# Side-chain substitutions in an antibody Fv against a large polyvalent protein associated domain

The starting design was an antibody Fv modelled against a large polyvalent protein associated domain-containing protein, possibly just one domain of it. Every structure here was predicted, and every binding outcome was computed from those models rather than measured.

Target: MDIHIKIVPHKEQRYNTVGDYWIEDGVIQIRVSEMGNEDYEFLTLDHEIHEIYLCLKRGIKFEDIDKFDMDFEKDRELGLYSFNDEPGDYKEAPYHREHQFASMIEEIVSSEYFR

Starting Fv: VH: QVQLVQSGAEVKKPGSSVKVSCKASGYLLFKSNLHWVRQAPGQGLEWIGYILPFLGESEYNQKFKDKATITADESTNTAYMELSSLRSEDTAVYYCARPETETSYWGQGTLVTVSS VL: DIQMTQSPSTLSASVGDRVTITCSASSSLVVVHWYQQKPGKAPKLLIYTTNKLHSGVPARFSGSGSGTEFTLTISSLQPDDFATYYCHQFKGYPTTFGQGTKVEVK

Structure prediction before any mutation:
Amino acid sequence: MDIHIKIVPHKEQRYNTVGDYWIEDGVIQIRVSEMGNEDYEFLTLDHEIHEIYLCLKRGIKFEDIDKFDMDFEKDRELGLYSFNDEPGDYKEAPYHREHQFASMIEEIVSSEYFR
Amino acid sequence: QVQLVQSGAEVKKPGSSVKVSCKASGYLLFKSNLHWVRQAPGQGLEWIGYILPFLGESEYNQKFKDKATITADESTNTAYMELSSLRSEDTAVYYCARPETETSYWGQGTLVTVSS
Amino acid sequence: DIQMTQSPSTLSASVGDRVTITCSASSSLVVVHWYQQKPGKAPKLLIYTTNKLHSGVPARFSGSGSGTEFTLTISSLQPDDFATYYCHQFKGYPTTFGQGTKVEVK
Repeated sequence: MDIHIKIVPHKEQRYNTVGDYWIEDGVIQIRVSEMGNEDYEFLTLDHEIHEIYLCLKRGIKFEDIDKFDMDFEKDRELGLYSFNDEPGDYKEAPYHREHQFASMIEEIVSSEYFR
Repeated sequence: QVQLVQSGAEVKKPGSSVKVSCKASGYLLFKSNLHWVRQAPGQGLEWIGYILPFLGESEYNQKFKDKATITADESTNTAYMELSSLRSEDTAVYYCARPETETSYWGQGTLVTVSS
Repeated sequence: DIQMTQSPSTLSASVGDRVTITCSASSSLVVVHWYQQKPGKAPKLLIYTTNKLHSGVPARFSGSGSGTEFTLTISSLQPDDFATYYCHQFKGYPTTFGQGTKVEVK
């Protein structure tokens, strides 16, 4: 299993998100937005890594995640969702369970990072 | 658990400035956009602008572009709005808000009174 | 800018009345959101995405509409419902509110 992680300028993300992942030529690609603060960048990475692995364990296809997320972003542009809404928080998301767990991990880790 | 707690009421003279704070708890302000809304006495709600701290980006209603400056301090998880060159028409309750589609979190409001 | 115009501006009603408030947008929207505000309090989200109730909102509240015309309905007005109601759009910046509809005791 090969995982490539890059911290990139936010405008280089595939869409308006701080963390993103996909599979390319059998390699898991993770992109975390530059935030000028490594603690926030690592919190985002912690979230994505846990979500990715739990999705793999349950057999959720990343293409299904991408389709849901892209449809969600189209709806956001139409005014159905605010900037602060995350697609994975909605029960209709194919990765909703995994997203909720990853968010709990992020919350726990943040208390240590910001001691 | 999400809370937005604003600084207390202010009485100011025309021509001065005021800085209203909005401390967030229960989430990290840095990764969210935070909005400011005002309500003049007996009037409706007007959107002032937002800040998205991790990008250093803000957007303003054209009406308030030269009046309001929205900033954030990530170390204290606190947003600020400064109003400059205060006039009596700036007398209002000012709210910070974190909108989400299924819910919306609002500060308690800060009354700014401008009187000579 | 997308202007939101509410009708009526003030509405006198009695407990038990059916109340309807309209919101007209200057350009086509997919959805609007509705807030309730009582004196001295911050606005509270009431209905999101035109017709979905925020958590804890009683079933007597409902919303409908599309395009440029949207409505908020209270099927049987209760004492707790005397307040000011605002529609809101965030499809475009500046995000805008209607001017408000005050529902008061007849």

Numbering runs sequentially along each chain, not by an antibody scheme. Residues marked VH or VL belong to the binder.

The Fv sat across two target surfaces. On one, VH Leu28 and Phe30 in CDR-H1 touched target Phe114, Met35 and Tyr40, while VH Lys31 formed a salt bridge with target Glu106. Nearby, CDR-H2 covered target His10, Val18 and Phe83. The other surface ran from target Leu78 to Tyr90 and was mostly loop. CDR-H3 hydrogen-bonded along it, and VL Val30, Val31, Phe90 and Lys91 packed against its first few residues.

Each variant was compared with the parent, meaning the best design up to that point.

## 1. VL Val31Phe and VL His33Asn

This pair was predicted to bind worse than the parent. In CDR-L1, VL Val31 had packed against target Leu80, while VL His33 grazed target Gly79 and Leu80. Phenylalanine may have been too bulky there, but the variant could not be placed reliably, so its contacts offered no explanation.

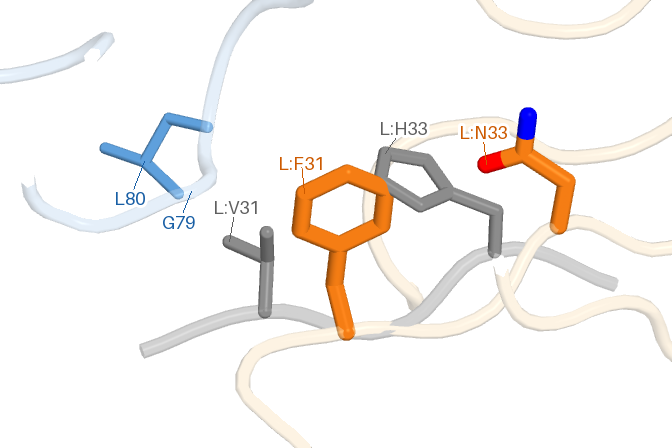
VL Val31Phe and His33Asn near target Gly79 and Leu80, with old side chains gray, new ones orange and target residues blue. Each close-up shows one of several predicted models, with close polar atoms joined by dashes; some don't hold up in repeat predictions, and the text doesn't count them.

## 2. VH Leu55Phe and VH Arg98Gly

Computed binding went down sharply. VH Leu55 had rested on target His10, and VH Arg98 on target Asn84. Glycine removes a side chain and could have loosened the base of CDR-H3, although without a dependable model the cause remained open.

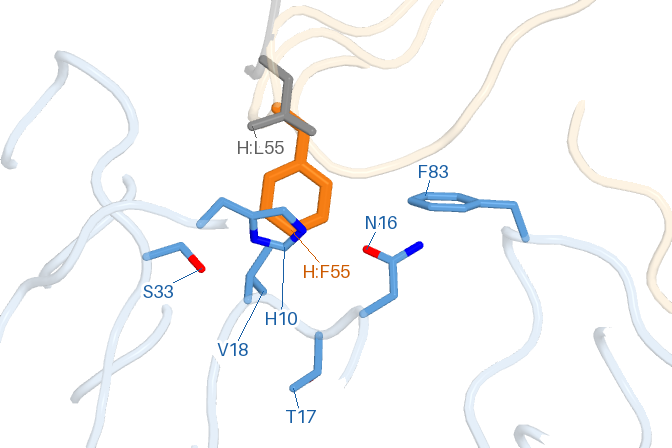
VH Leu55Phe, laid onto the parent's pose, with target His10, Val18 and Phe83.

## 3. VL Val31Leu and VL Thr49Trp

The variant scored far below the parent. Both original residues lay against target Leu80, with VL Thr49 in CDR-L2 only brushing it. Enlarging both may have crowded that leucine, though no trustworthy pose emerged to confirm this.

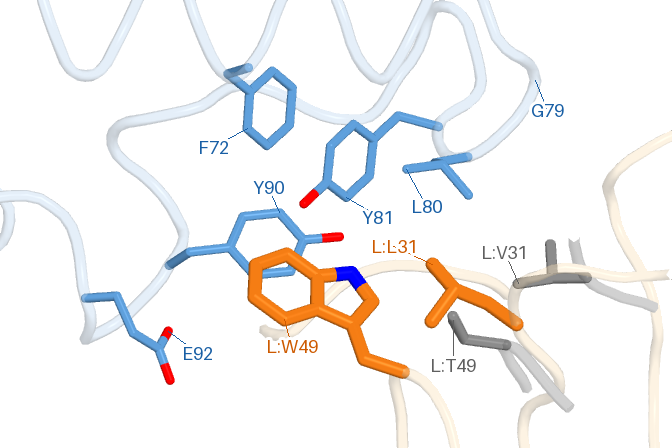
VL Thr49Trp and Val31Leu near target Gly79, Leu80 and Tyr81.

## 4. VH Phe54Leu and VL Phe90Leu

Together these substitutions were predicted to be neutral, and the parent was retained. VH Leu54 kept the contacts with target Val18 and Met35 but no longer reached His10. In CDR-L3, VL Leu90 made no consistent contact where phenylalanine had covered target Gly79, Tyr81 and Ser82. VH Phe30 meanwhile picked up target Leu43 and Phe114, perhaps offsetting those losses.

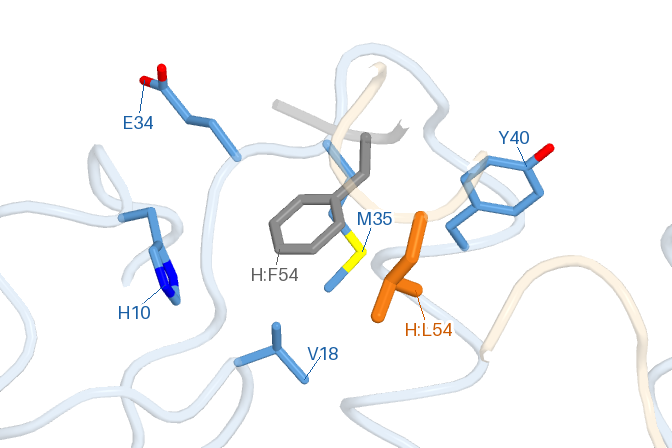
VH Phe54Leu with target His10, Val18 and Met35.

## 5. VH Leu28Ile and VL Val30Ile

These two substitutions ranked lower than the parent. VH Leu28 had packed against target Phe114, and VL Val30 against target Leu78 and Leu80. Isoleucine preserves hydrophobicity while changing shape, so fit may have mattered, but the pose was too uncertain to tell.

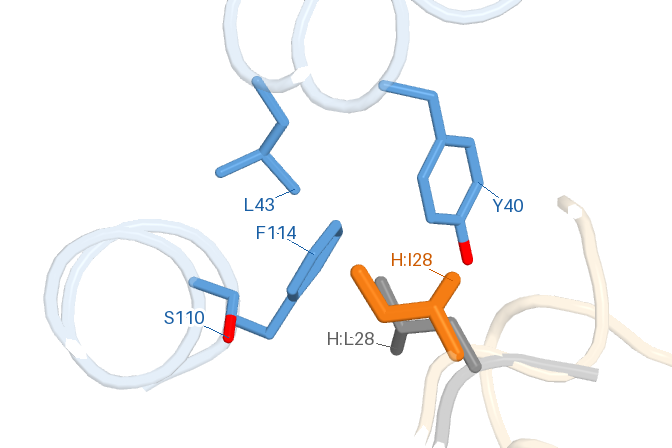
VH Leu28Ile with target Tyr40, Leu43, Ser110 and Phe114.

## 6. VH Ser32Tyr and VL Thr49Ile

This variant was predicted to bind far better and became the parent. VH Ser32 in CDR-H1 had scarcely reached target Asn84. Tyrosine packed against both Asn84 and Glu86 and hydrogen-bonded to the latter, its ring and hydroxyl suiting this polar loop. VL Ile49, like the threonine, only skimmed target Leu80.

Elsewhere, VH Leu28 gained target Glu107, and VH Phe30 gained target Leu43 and Phe114. The contacts suggested tyrosine as the main contributor, but it was not tested alone.

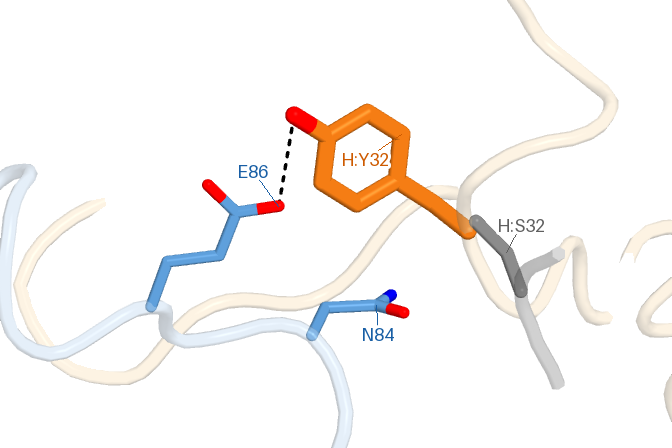
VH Ser32Tyr with target Asn84 and Glu86.

## 7. VH Leu28Gly and VL Val30Lys

The combination was predicted to be strongly deleterious. In the new parent, VH Leu28 lay against the target helix at Glu107 and Ser110, and glycine had no side chain to maintain that packing. VL Lys30 still touched target Leu78 and Leu80, but brought a charge to a hydrophobic patch. Either change could have been costly.

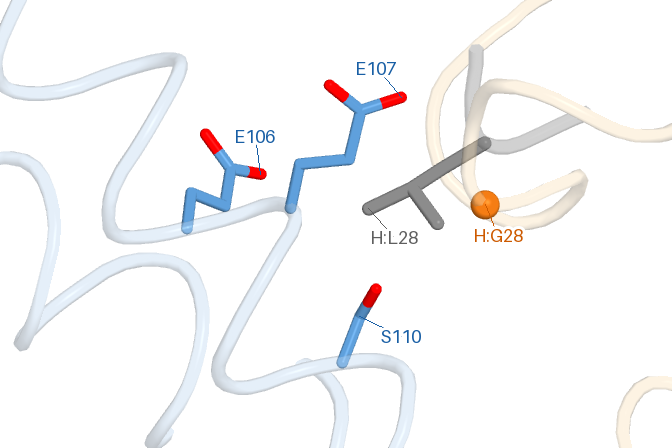
VH Leu28Gly with target Glu106, Glu107 and Ser110.

## 8. VH Leu28Phe and VH Phe30Ser

Computed binding went down with this pair. VH Phe30 had covered target Tyr40, Leu43 and Phe114, whereas serine touched only Tyr40. VH Phe28 took over that patch, keeping target Ser110 but leaving Glu107, and VH Lys31 lost its packing on target Glu106. Apparently, one ring did not replace two neighbouring hydrophobic side chains.

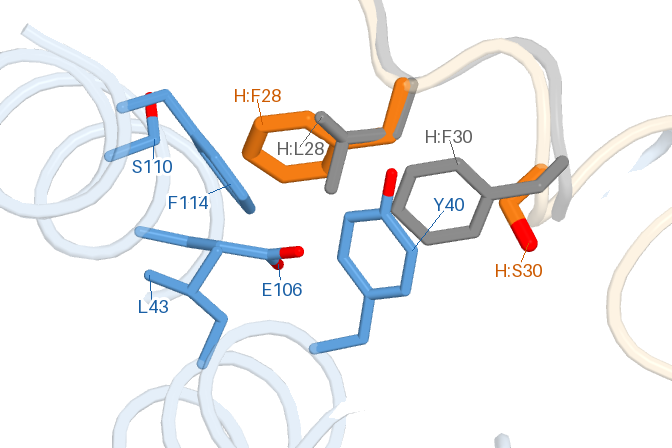
VH Leu28Phe and Phe30Ser, with the old binder laid onto the new pose, near target Tyr40, Leu43 and Phe114.

## 9. VH Phe30Trp and VH Pro99Val

This variant scored below the parent. VH Trp30 touched the same target residues as phenylalanine. VH Val99 kept the backbone hydrogen bond to target Asn84 and added one to Ser82. However, VH Leu55 came away from target His10 and Val18, and VH Lys31 stopped packing on target Glu106. The larger ring may have displaced its neighbours without finding new partners.

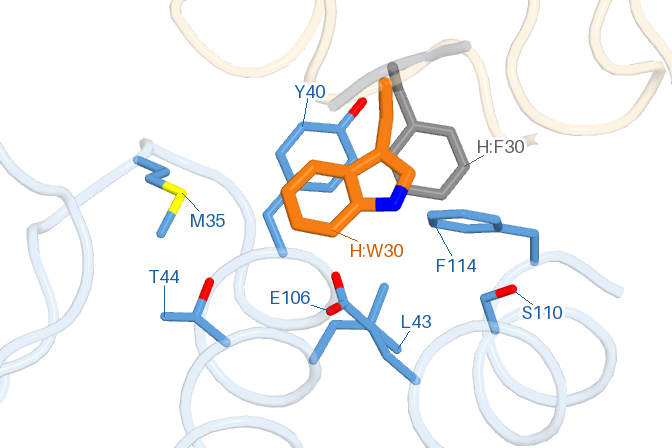
VH Phe30Trp with target Tyr40, Leu43 and Phe114.

## 10. VH Leu55Tyr and VH Arg98Tyr

The two tyrosines ranked far lower than the parent. VH Tyr55 hydrogen-bonded to target His10 and Asn16 but gave up leucine's contact with Val18. VH Tyr98 packed on target Asn84, which arginine only grazed in this parent. CDR-H1 also rearranged, with VH Leu28 leaving target Glu107 and Ser110 for Tyr40 and Phe114. The new hydrogen bonds evidently did not make up for the other changes, which included losing a positive charge near an acidic loop.

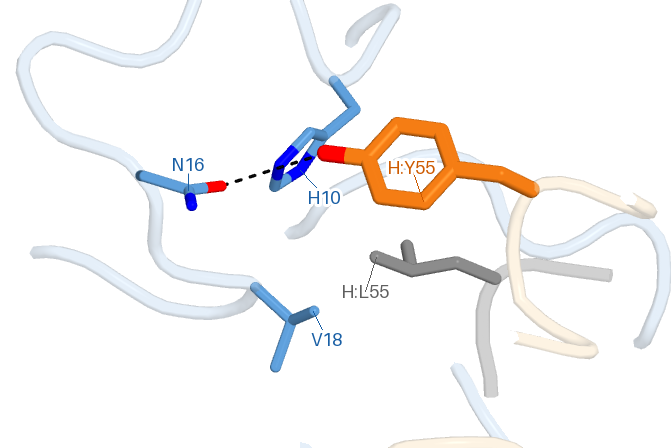
VH Leu55Tyr with target His10, Asn16 and Val18.

## 11. VH Phe30Ile and VL Phe90Glu

Predicted binding was much worse. The Fv shifted, and VH Ile30 touched target Met35 and Tyr40, losing Leu43 and Phe114. VL Glu90 hardly reached target Ser82, where phenylalanine had packed on Tyr81 and Ser82. VH Lys31 also lost a salt bridge to target Glu86. Since leucine at VL 90 had been tolerated in variant 4, glutamate's charge near this acidic loop was a plausible culprit.

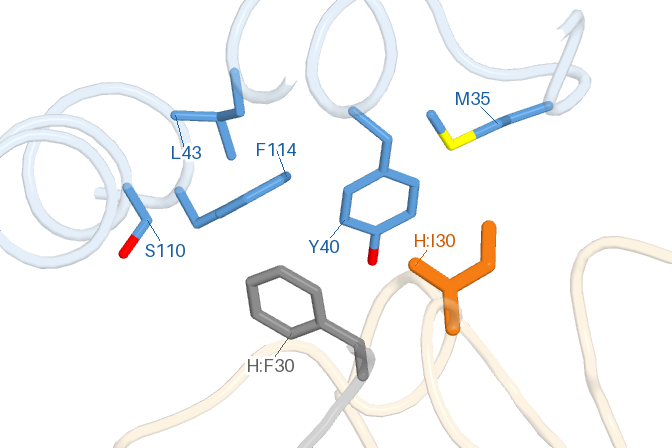
VH Phe30Ile with target Met35, Tyr40, Leu43 and Phe114.

## 12. VH Glu100Arg and VH Thr101Trp

This CDR-H3 pair scored far below the parent. VH Glu100 had packed on target Asn84, close to the like-charged Asp85, so arginine looked electrostatically reasonable. But VH Thr101 had hydrogen-bonded to target Asp85 and the backbone of Leu80 and Ser82, while packing on Tyr81. Tryptophan probably could not reproduce that compact network, although the variant gave no reliable pose.

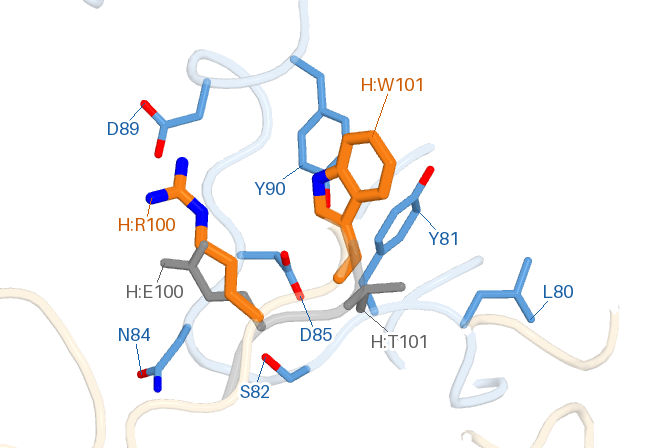
VH Thr101Trp and Glu100Arg, laid onto the parent's pose, with target Leu80, Ser82, Asn84 and Asp85.

## 13. VH Phe54Leu and VH Glu100Leu

These leucines were predicted to be deleterious. VH Leu54 kept target Val18, Met35 and Tyr40 and added Phe83. VH Leu100 removed the charge near target Asp85 but no longer packed on Asn84. Hydrogen bonds from VH Pro99 to target Asn84 and from VH Thr101 to target Leu80 disappeared, though Thr101 gained one to target Tyr90. With VH Leu54 also present in neutral variant 4, the CDR-H3 disturbance seemed the likelier cause.

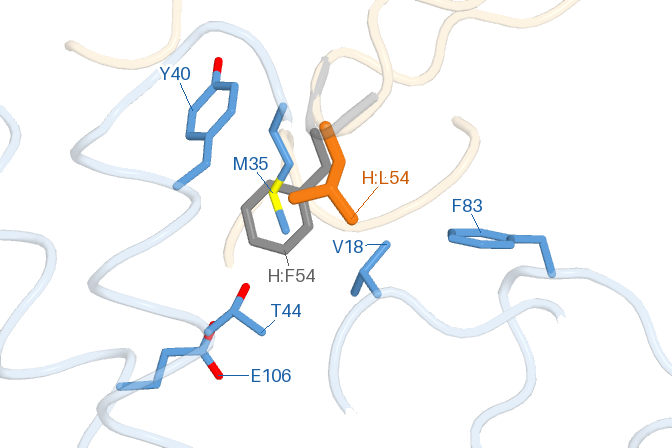
VH Phe54Leu with target Val18, Met35, Tyr40 and Phe83.

## 14. VH Gly26Thr and VH Thr101Tyr

The variant ranked lower than the parent. VH Thr26 packed against target Glu107, which glycine had only brushed. VH Tyr101 lost threonine's hydrogen bonds and merely skimmed target Leu80, Ser82 and Asp85. VH Tyr27 also took over target Tyr40 and Leu43 from VH Phe30. A hydroxyl at the end of a long ring was apparently no substitute for one near the backbone.

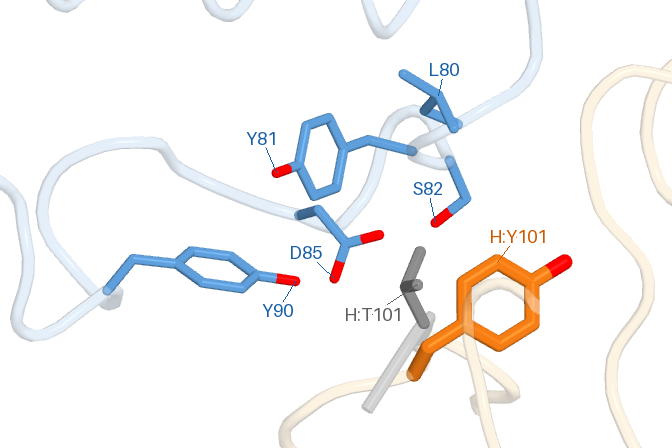
VH Thr101Tyr with target Leu80, Ser82 and Asp85.

## 15. VH Tyr32His and VH Thr101Arg

Computed binding went down steeply. VH His32 retained target Asn84 but lost tyrosine's packing and hydrogen bond with Glu86. VH Arg101 hydrogen-bonded to target Tyr81 and kept the backbone bond to Asp85, yet lost threonine's other hydrogen bonds. Both sites gave up polar contacts, and the added positive charge did not appear to compensate.

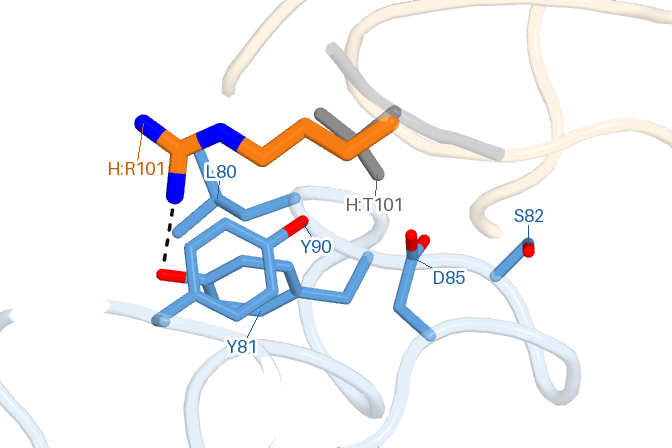
VH Thr101Arg with target Leu80, Tyr81, Ser82 and Asp85.

## 16. VH Phe30Ile and VH Pro99Phe

This pair was predicted to be beneficial and was carried forward. VH Ile30 kept target Tyr40 and Phe114 but not Leu43. VH Phe99 preserved the backbone hydrogen bond to target Asn84, with no new side-chain contact. VH Tyr32 lost its hydrogen bond to target Glu86, so the contacts did not explain the gain. They did show isoleucine fitting at VH 30, suggesting that variant 11 had suffered from VL Glu90 or from that particular pairing.

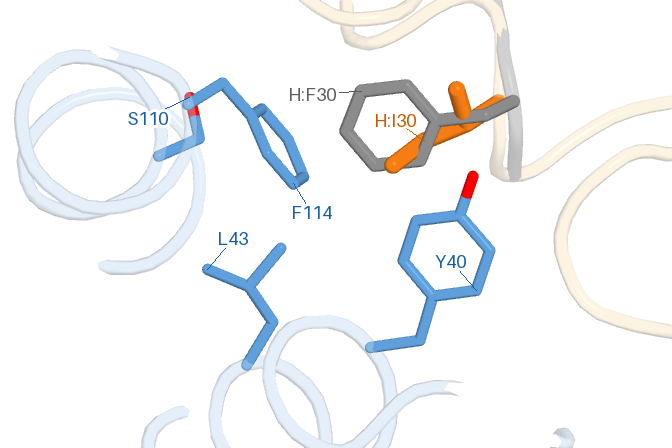
VH Phe30Ile with target Tyr40, Leu43 and Phe114.

## The final design and what the target wants

Variant 16 was the best overall, combining VH Phe30Ile, Ser32Tyr and Pro99Phe with VL Thr49Ile. It was predicted to bind far better than the starting Fv, with a confidently modelled interface.

Final Fv: VH: QVQLVQSGAEVKKPGSSVKVSCKASGYLLIKYNLHWVRQAPGQGLEWIGYILPFLGESEYNQKFKDKATITADESTNTAYMELSSLRSEDTAVYYCARFETETSYWGQGTLVTVSS VL: DIQMTQSPSTLSASVGDRVTITCSASSSLVVVHWYQQKPGKAPKLLIYITNKLHSGVPARFSGSGSGTEFTLTISSLQPDDFATYYCHQFKGYPTTFGQGTKVEVK

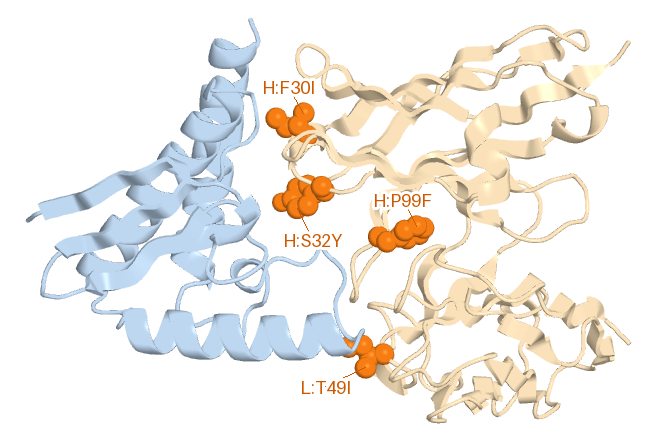
The final complex, with the target pale blue, the binder pale orange and side chains that differ from the start as orange spheres.

Because substitutions came in pairs, individual preferences are inferences. Against the target's helices, the predictions favor leucine at VH 28 beside Glu107 and Ser110, and isoleucine or phenylalanine at VH 30 against Tyr40 and Phe114. They also favor retaining hydrophobic residues at VH 52, 54 and 55 over target Val18, Met35 and Phe83.

Along the target's acidic loop, the predictions favor tyrosine at VH 32 against Asn84 and Glu86, with VH Lys31 pairing with target Glu86 and Glu106. CDR-H3 should keep the backbone hydrogen bond from VH 99 to target Asn84, and the small, polar VH Thr101 against target Leu80 and Asp85. Valines at VL 30 and 31 suit target Leu78 and Leu80.

The changes to avoid, according to these models, are bulky residues at VH 101 or VL 31, aromatics at VH 55, stripping the hydrophobic side chain from VH 28 or 30, and charges at VL 30 or 90.